An arginine, set on a helix among acidic and hydrophobic side chains, marked the binding site on the target, a putative gamma-glutamylcyclotransferase from Sordariales. The binder was an 81-residue minibinder. All structures and binding effects described here were computed, and however plausible, none was measured.

Target: MPSDPRPLFIYGALCAMPLLAWTMTGEATKIDQVRPLLRRAVVHGYKRCPLYGRDYPAAVPYANSSVDGYLLTPESTSQRRKLDDFEGEAYKIVQVAVTLDDGDGQSSGNIIEADMYVWDQNIETVDRGGRWDLDIFIEDRLEDRLDLFEGMELVGGGTDD

Starting design: SEEMRRERREFNRLLQDLFYLLNYLKDKNRRRSIKEKFKKENKYLSSISDEEFLELKKRYQEIYDEILEEIEEEEEEEEEE

Structure prediction before any mutation:
Amino acid sequence: MPSDPRPLFIYGALCAMPLLAWTMTGEATKIDQVRPLLRRAVVHGYKRCPLYGRDYPAAVPYANSSVDGYLLTPESTSQRRKLDDFEGEAYKIVQVAVTLDDGDGQSSGNIIEADMYVWDQNIETVDRGGRWDLDIFIEDRLEDRLDLFEGMELVGGGTDD
Amino acid sequence: SEEMRRERREFNRLLQDLFYLLNYLKDKNRRRSIKEKFKKENKYLSSISDEEFLELKKRYQEIYDEILEEIEEEEEEEEEE
């Protein structure tokens, strides 16, 4: 039995649309192909933290905290594999309850079980007291990151099939 | 192979970390030189052997370590003032 890819909660650098597009399609300009796959969402019981020496964040278990991001619904196992390959060995995949944020604030409450990338390396690398901000990443780091990847082949995942 | 896929993922992560680290390097000519060297080498990554790839990855790990040390030395010089 073929299984549908599990939905994925994203909360870090992949939330920058050009980087998400590059990761999933190989072209940073194909934002229209990836944006419809996203719904705003929140995961409770975790904190998005900066990593020392890195410009990308990590989620770790953290009482009384939450992480805002997107529920991403891949259309194929190939799309899901590309996301997993991008995040690599630094994170493990855990199952979490994701609360959808439909933009009303008062009526959000749909809960969907999804996968989430959680830090799986040395905890001393995690700045648990700090704050990682997507808008600052987009403003300060995204262009350089896209320039790095512009010349690269898609990591590991390619366009199999 | 699955082992080589892991090696390529590690390389991509190393490059992300290196390019971020380069923002702290005061020597802008060295920063530019490293980025240009990578861009040239990147064109051929899919056509080199696994052994050549692993040697390239090792060279970039060495560059990362050198840049980190250089940044730490720059910080020590500023503290002495």
């Amino acid at each position: 039995m073929p299984s549908d890819p599990r939905p994925l909660f994203i909360y870090g650098a992949l939330c920058a649309m050009p980087l998400l597009a590059w990761t999933m399609t190989g072209e940073a300009t194909k934002i229209d192909q990836v944006r419809p796959l996203l719904r705003r969402a929140v995961v409770h019981g975790y904190k998005r933290c900066p990593l020392y020496g890195r410009d990308y964040p990590a989620a770790v278990p953290y009482a009384n905290s939450s992480v805002d991001g997107y529920l991403l619904t891949p259309e194929s196992t190939s799309q899901r594999r590309k996301l997993d390959d991008f995040e690599g060995e630094a994170y493990k995949i855990v199952q979490v309850a994701v609360t959808l944020d439909d933009g009303d604030g008062q009526s959000s409450g749909n809960i969907i079980e999804a996968d989430m990338y959680v830090w799986d390396q040395n905890i001393e690398t995690v700045d648990r007291g700090g704050r990682w901000d997507l808008d600052i990443f987009i403003e300060d780091r995204l262009e350089d990151r896209l320039d790095l990847f512009e010349g690269m082949e898609l990591v590991g995942g390619g366009t199999d099939d | 192979s699955e082992e080589m896929r892991r090696e390529r993922r590690e390389f991509n992560r190393l490059l992300q970390d290196l390019f971020y680290l380069l923002n702290y390097l005061k020597d802008k000519n060295r920063r530019r030189s490293i980025k240009e060297k990578f861009k040239k080498e990147n064109k051929y990554l899919s056509s080199i052997s696994d052994e050549e790839f692993l040697e390239l990855k090792k060279r970039y790990q060495e560059i990362y370590d050198e840049i980190l040390e250089e940044i730490e030395e720059e910080e020590e010089e500023e503290e002495e003032e």

The binder's first helix lay across the site, from target Asp85 and Glu89 past the central Arg145 to Arg54. Its second helix met target Asp144, Asp147, Leu148 and Met152. The starting design served as the current lead until a trial replaced it, and all substitutions were in the binder.

## Trial 1

Q16W+F19Y scored below the current lead. In the first helix, Gln16 had hydrogen-bonded to target Arg145. Tryptophan kept a backbone hydrogen bond there and packed more widely, reaching target Tyr56 and Phe86, while Tyr19 added a hydrogen bond to target Asp147. Binder Phe38 lost its hold on target Leu148, so the bulkier rings may have disturbed neighbouring packing.

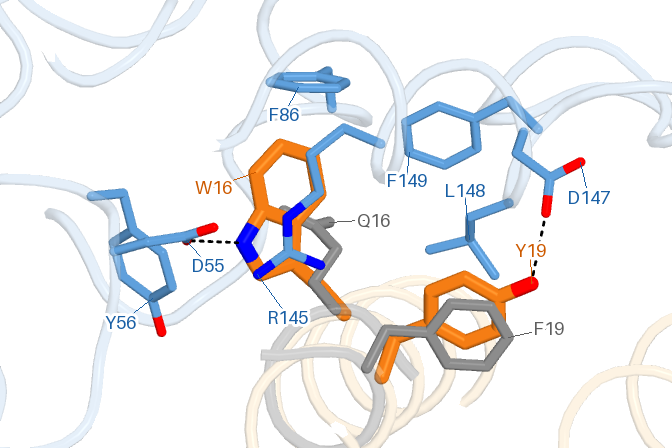
Q16W+F19Y near target Tyr56, Phe86, Arg145 and Asp147, with old side chains gray, new ones orange and target residues blue. In every panel, a dashed line is a polar contact in that particular model; the discussion ignores those that don't recur across predictions.

## Trial 2

K35R+Y64F was a far poorer predicted binder. Arginine preserved the salt bridge from position 35, in the second helix, to target Asp144. In the third helix, Tyr64 had only grazed target Arg54, and phenylalanine made no lasting contact. These small differences did not explain so large a drop.

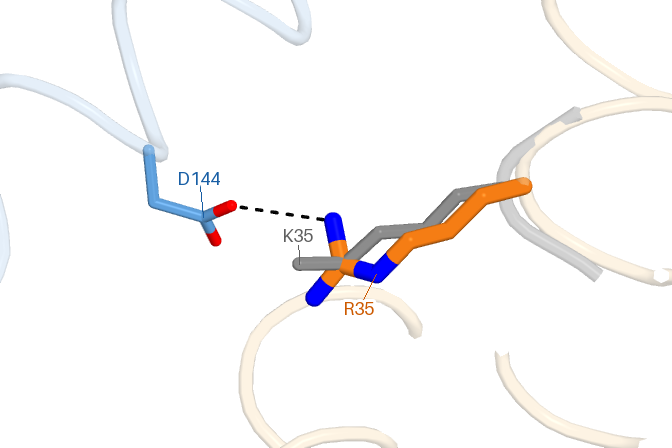
K35R beside target Asp144.

## Trial 3

With R5L+R13E, the modelled interface deteriorated sharply, and the binder could not be placed reliably. Arg5 had formed a salt bridge with target Asp85. Arg13 had paired with target Glu87, packed against Tyr56 and hydrogen-bonded to the backbone of Phe86 and Glu87. A glutamate facing this acidic patch would probably be repelled, although the two substitutions were not separated.

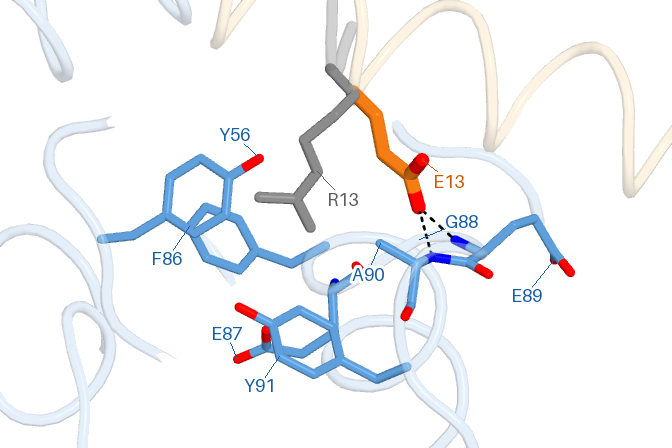
R13E with target Tyr56, Phe86, Glu87 and Glu89.

## Trial 4

R13E+Y20F scored far below the current lead, again without a dependable binding position. Binder Tyr20 had rested against target Gly53, Arg54, Asp55 and Arg141, and phenylalanine removed only its hydroxyl. The charge reversal shared with the previous trial was the likelier cause, but Y20F could not be cleared.

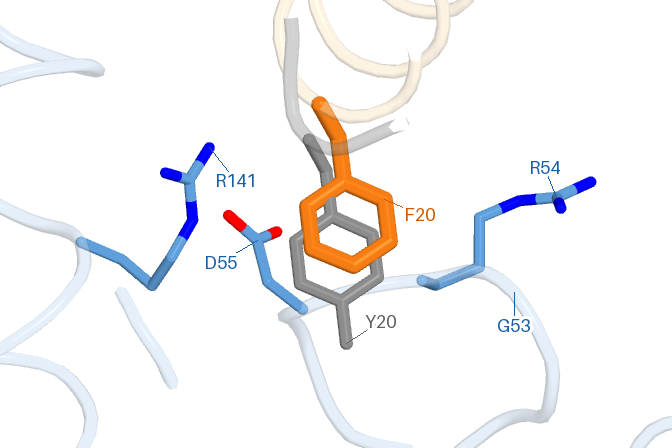
Y20F with target Gly53, Arg54, Asp55 and Arg141.

## Trial 5

R5S+S46M made the design a much poorer predicted binder. Serine kept neither the salt bridge of Arg5 with target Asp85 nor its hydrogen bond to the Gly156 backbone. In the second helix, Ser46 had brushed target Glu153, whereas methionine packed against Val155. That hydrophobic contact may have been too little to replace the polar ones, or may itself have been unhelpful.

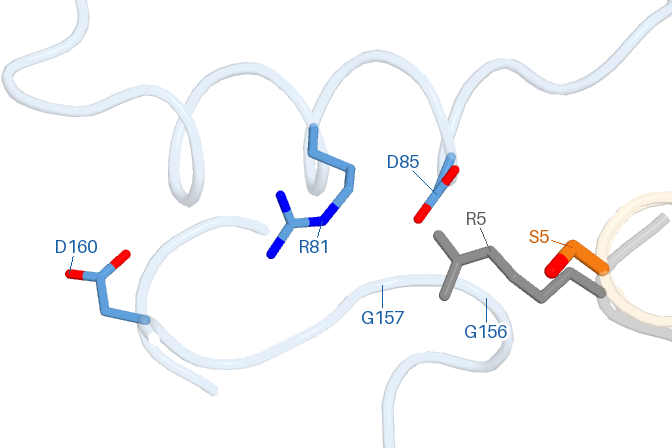
R5S near target Arg81, Asp85 and Gly156.

## Trial 6

The modelled interface deteriorated with R9N+L15F. Binder Arg9 had formed salt bridges with target Asp85 and Glu89, while the shorter, neutral asparagine reached only Asp85, through a hydrogen bond and packing. Phe15 contacted target Leu148 as leucine had. Either the reduced reach at position 9 or the larger ring at 15 could have been responsible.

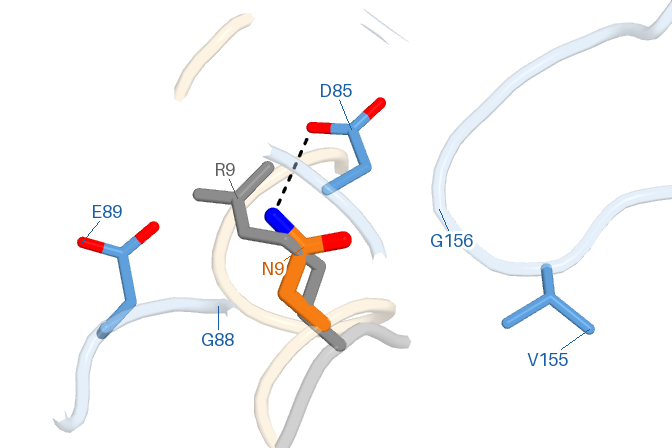
R9N near target Asp85, Glu89 and Val155.

## Trial 7

R9Y+S46T scored far below the current lead. Tyrosine retained the packing of Arg9 against target Asp85 and Val155 but formed no salt bridge or hydrogen bond, possibly leaving Asp85 poorly partnered. Thr46 settled against target Glu153, which serine had only skimmed. A new salt bridge from binder Arg6 to target Glu89 did not rescue the design.

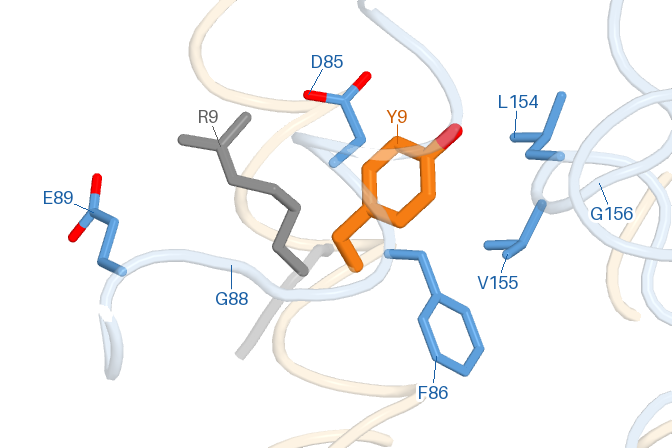
R9Y near target Asp85, Glu89 and Val155.

## Trial 8

N12Q+L15I yielded a poorer predicted binder. Asn12 had made only faint contacts, and the longer glutamine packed against target Phe149 and Val155. Ile15 still met target Leu148. Elsewhere, binder Arg13 and Lys35 lost their salt bridges with target Glu87 and Asp144, suggesting that the altered side chains shifted how the helices sat.

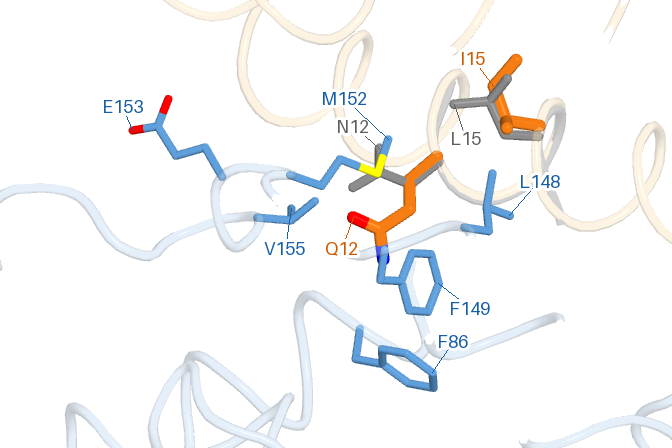
N12Q+L15I among target Leu148, Phe149, Met152 and Val155.

## Trial 9

After R5P+K39R, the modelled interface deteriorated. Arginine at position 39, in the second helix, kept the salt bridge that lysine had made with target Asp147. Proline gave up the contacts of Arg5 with target Asp85 and Gly156, and it can also distort a helix. Position 5 therefore seemed the likelier source of the loss.

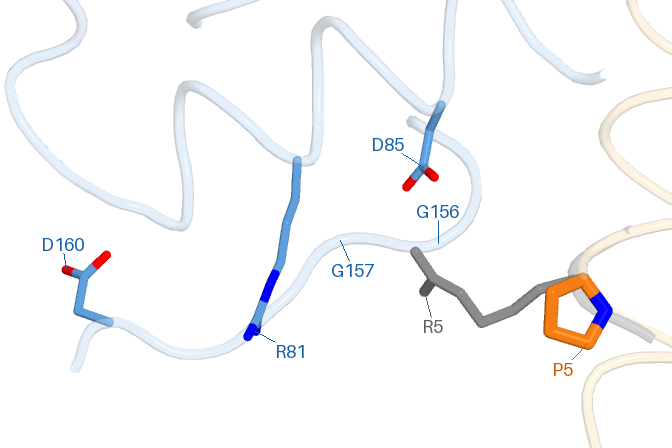
R5P near target Arg81, Asp85 and Gly156.

## Trial 10

F19D+N23S scored above the current lead and replaced it. Phe19 had packed only against target Leu148. Aspartate kept that contact and formed salt bridges with target Arg141 and Arg145, which apparently outweighed the nearby negative charge of Asp55. Binder Gln16 also gained packing against target Phe86, while Lys35 gave up its salt bridge with target Asp144 for a backbone hydrogen bond. Ser23, like asparagine, hardly reached target Arg141. The contacts thus pointed to Asp19, although it was not tested alone.

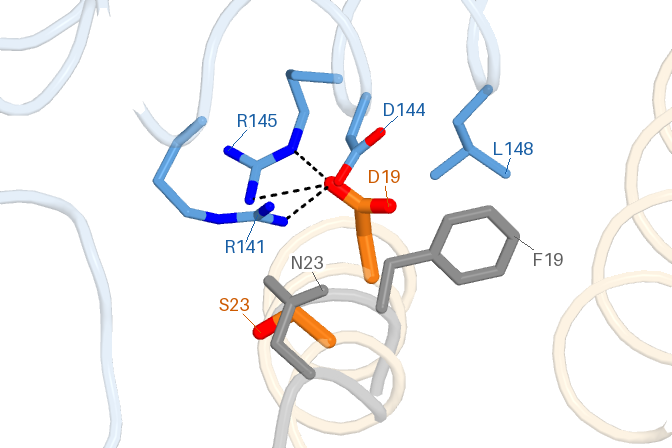
F19D+N23S with target Arg141, Asp144, Arg145 and Leu148.

## Trial 11

R9Q+K35R was a better predicted binder and became the current lead, with F19D+N23S retained. Gln9 traded the salt bridges of arginine for a hydrogen bond to target Asp85 and still packed against Asp85 and Gly88. Arg35 kept the salt bridge to target Asp147 and the hydrogen bond to the Asp144 backbone, but packed against Asp144 instead of Leu148. Binder Leu45 also reached target Met152.

A positive charge was evidently not required at position 9. K35R had been part of a steep drop in trial 2, so its effect may have depended on context, or Y64F may have caused that drop.

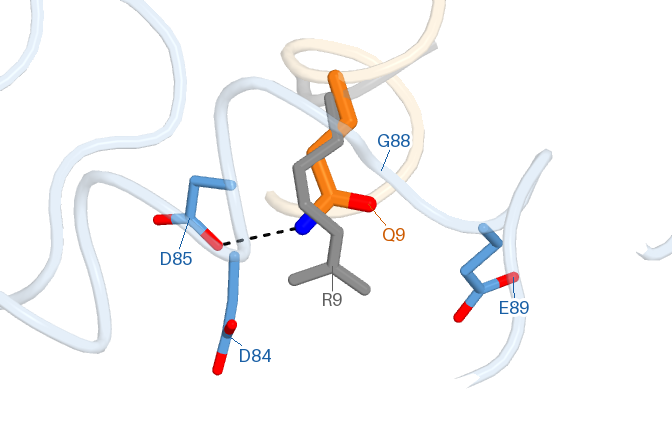
R9Q near target Asp85, Gly88 and Glu89.

## Trial 12

N12F+L25I scored about level with the current lead, which was kept. Phenylalanine packed against target Trp22, Phe86, Phe149 and Met152, a hydrophobic cluster that Asn12 had scarcely reached. However, binder Gln16 lost a hydrogen bond to target Arg145, and Asp19 no longer packed against target Asp144, perhaps cancelling the gain. Loop position 25 made no stable target contact with either side chain.

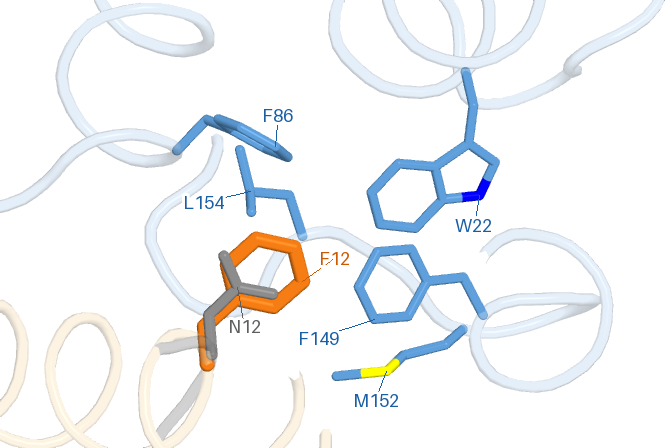
N12F among target Trp22, Phe86, Phe149 and Met152.

## Trial 13

With N12F+S33E, the modelled interface was essentially unchanged in quality. Phe12 entered the same cluster, and binder Asp19 again drew away from target Asp144. Position 33, in the second helix, did not engage the target before or after. The Gln16 hydrogen bond survived this time, so its loss could not be the whole reason that the ring brought no benefit.

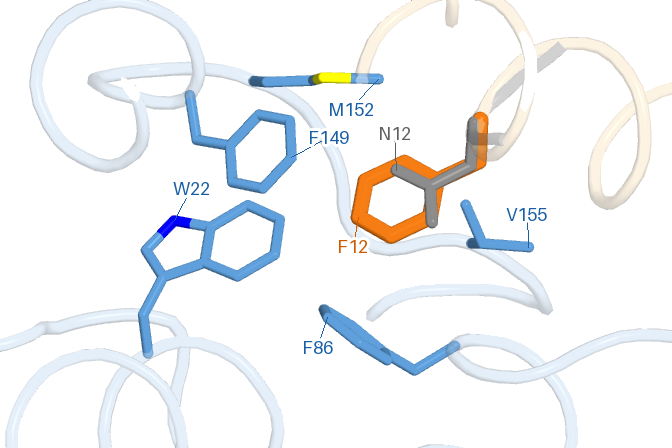
N12F with target Trp22, Phe86, Phe149, Met152 and Val155.

## Trial 14

L15A+N42L scored below the current lead. Binder Leu15 had packed against target Leu148, Phe149 and Met152, whereas alanine only grazed Leu148. In the second helix, Leu42 added Leu148 to the Met152 contact that asparagine had made, but apparently did not compensate. Phenylalanine, isoleucine and alanine at position 15 had all accompanied losses, suggesting that leucine's shape suited this patch, though each came with a second substitution.

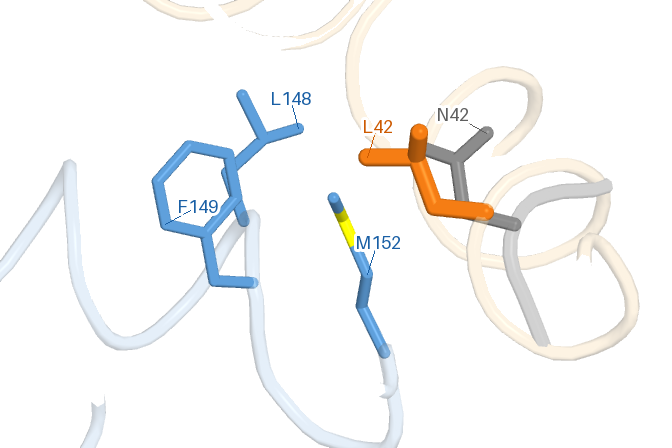
N42L beside target Leu148, Phe149 and Met152.

## Trial 15

E10R+N12F was neither a better nor a poorer predicted binder. Glu10 had lacked a persistent contact, and arginine formed a salt bridge with target Glu89. Phe12 again met the hydrophobic cluster, now including target Val155, while binder Asp19 again lost its packing against target Asp144. With three different partners, the aromatic substitution had added contacts without a net gain.

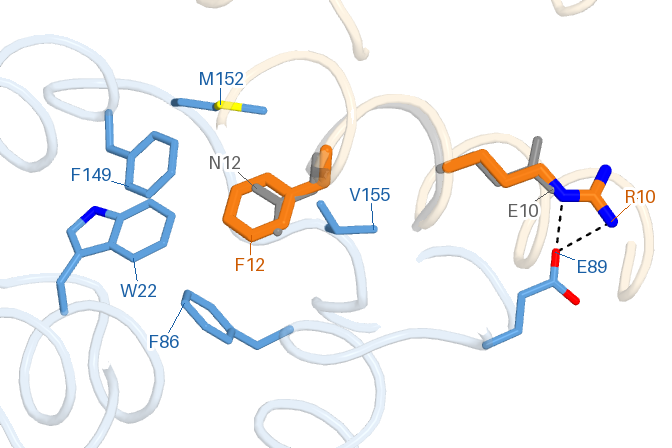
E10R+N12F with target Trp22, Phe86, Glu89, Phe149 and Met152.

## Trial 16

R6H+R8H scored about the same as the current lead. His6 kept the packing of arginine against target Glu89 and added a hydrogen bond, while position 8 moved its contact from target Val155 to Leu154. Neither arginine had formed a salt bridge in the current lead, which may be why mostly neutral histidines were tolerated near the start of this helix.

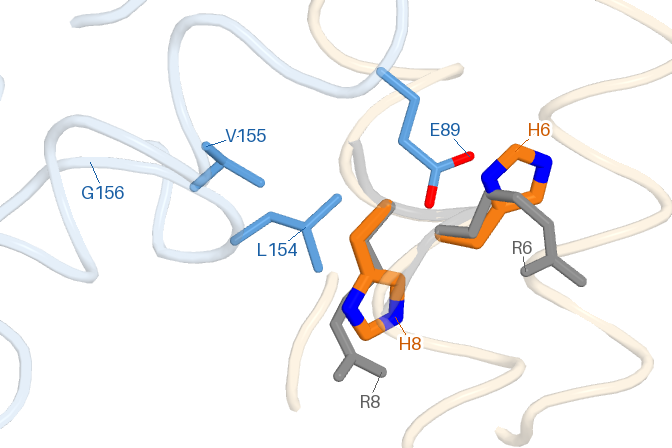
R6H+R8H near target Glu89, Leu154 and Val155.

## Trial 17

The modelled interface held steady with D17Q+R31N. Gln17 kept the hydrogen bond to target Tyr56 and packed against Arg54, where aspartate had formed a salt bridge. In the second helix, Arg31 had paired with target Asp144 but also lain near the like-charged Arg141, and asparagine lost both interactions. Attraction and repulsion there may have roughly balanced.

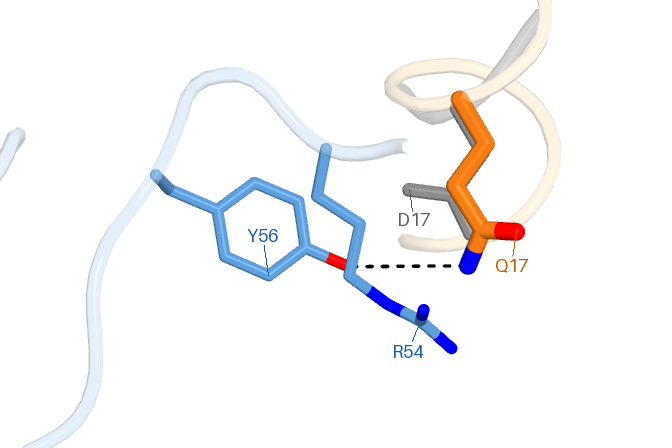
D17Q with target Arg54 and Tyr56.

## Trial 18

Q9H+S46H scored on a par with the current lead and was not carried forward. His9 kept the hydrogen bond of glutamine to target Asp85 and added one to Glu89, while His46, like serine, only skimmed target Glu153. Binder Asn12 gained hydrogen bonds to the target backbone, but Arg5 lost its salt bridge with target Asp85. The contacts appeared to have been redistributed without overall benefit.

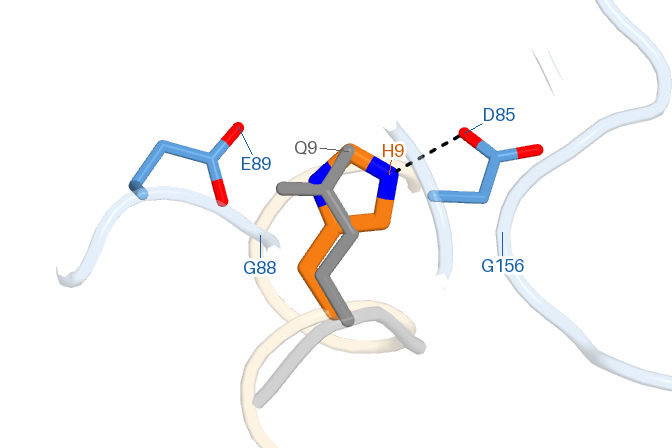
Q9H near target Asp85, Gly88, Glu89 and Gly156.

## The final design

The best design came from trial 11 and carried R9Q+F19D+N23S+K35R. It was a far better predicted binder than the starting design, and its interface was modelled with confidence.

Final design: SEEMRRERQEFNRLLQDLDYLLSYLKDKNRRRSIREKFKKENKYLSSISDEEFLELKKRYQEIYDEILEEIEEEEEEEEEE

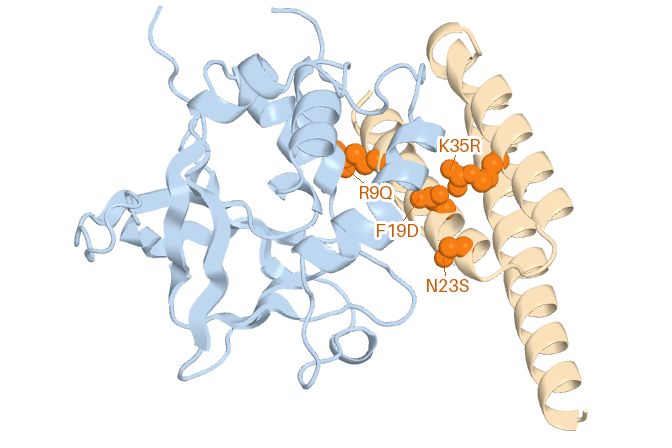
The final complex, with the target pale blue, the binder pale orange and side chains differing from the start shown as orange spheres.

## What the target favored

Because substitutions came in pairs, preferences at single positions remained inferences. The predictions favored a first helix matched to the target's local charge: aspartate at binder position 19 facing target Arg141 and Arg145, arginine at 13 facing Glu87, and glutamine or histidine at 9 hydrogen-bonding to Asp85. Gln16 against target Arg145 and Tyr20 against the Gly53–Asp55 loop completed this face. Arginine was preferred at 5, although its salt bridge could be lost without a net cost.

The predictions also favored leucine at binder position 15 against target Leu148, Phe149 and Met152. Phe38, Asn42 and Leu45 bordered that patch from the second helix, and basic side chains at 35 and 39 paired with target Asp147.

The clearest thing to avoid was an acidic residue at binder position 13. Replacing Arg5 or Leu15, placing asparagine or tyrosine at 9, introducing larger aromatics at 16 and 19, or making Y64F also accompanied poorer predicted binding. Positions 6, 8, 10, 12, 17 and 31 tolerated some change, but additional contacts there brought no predicted gain.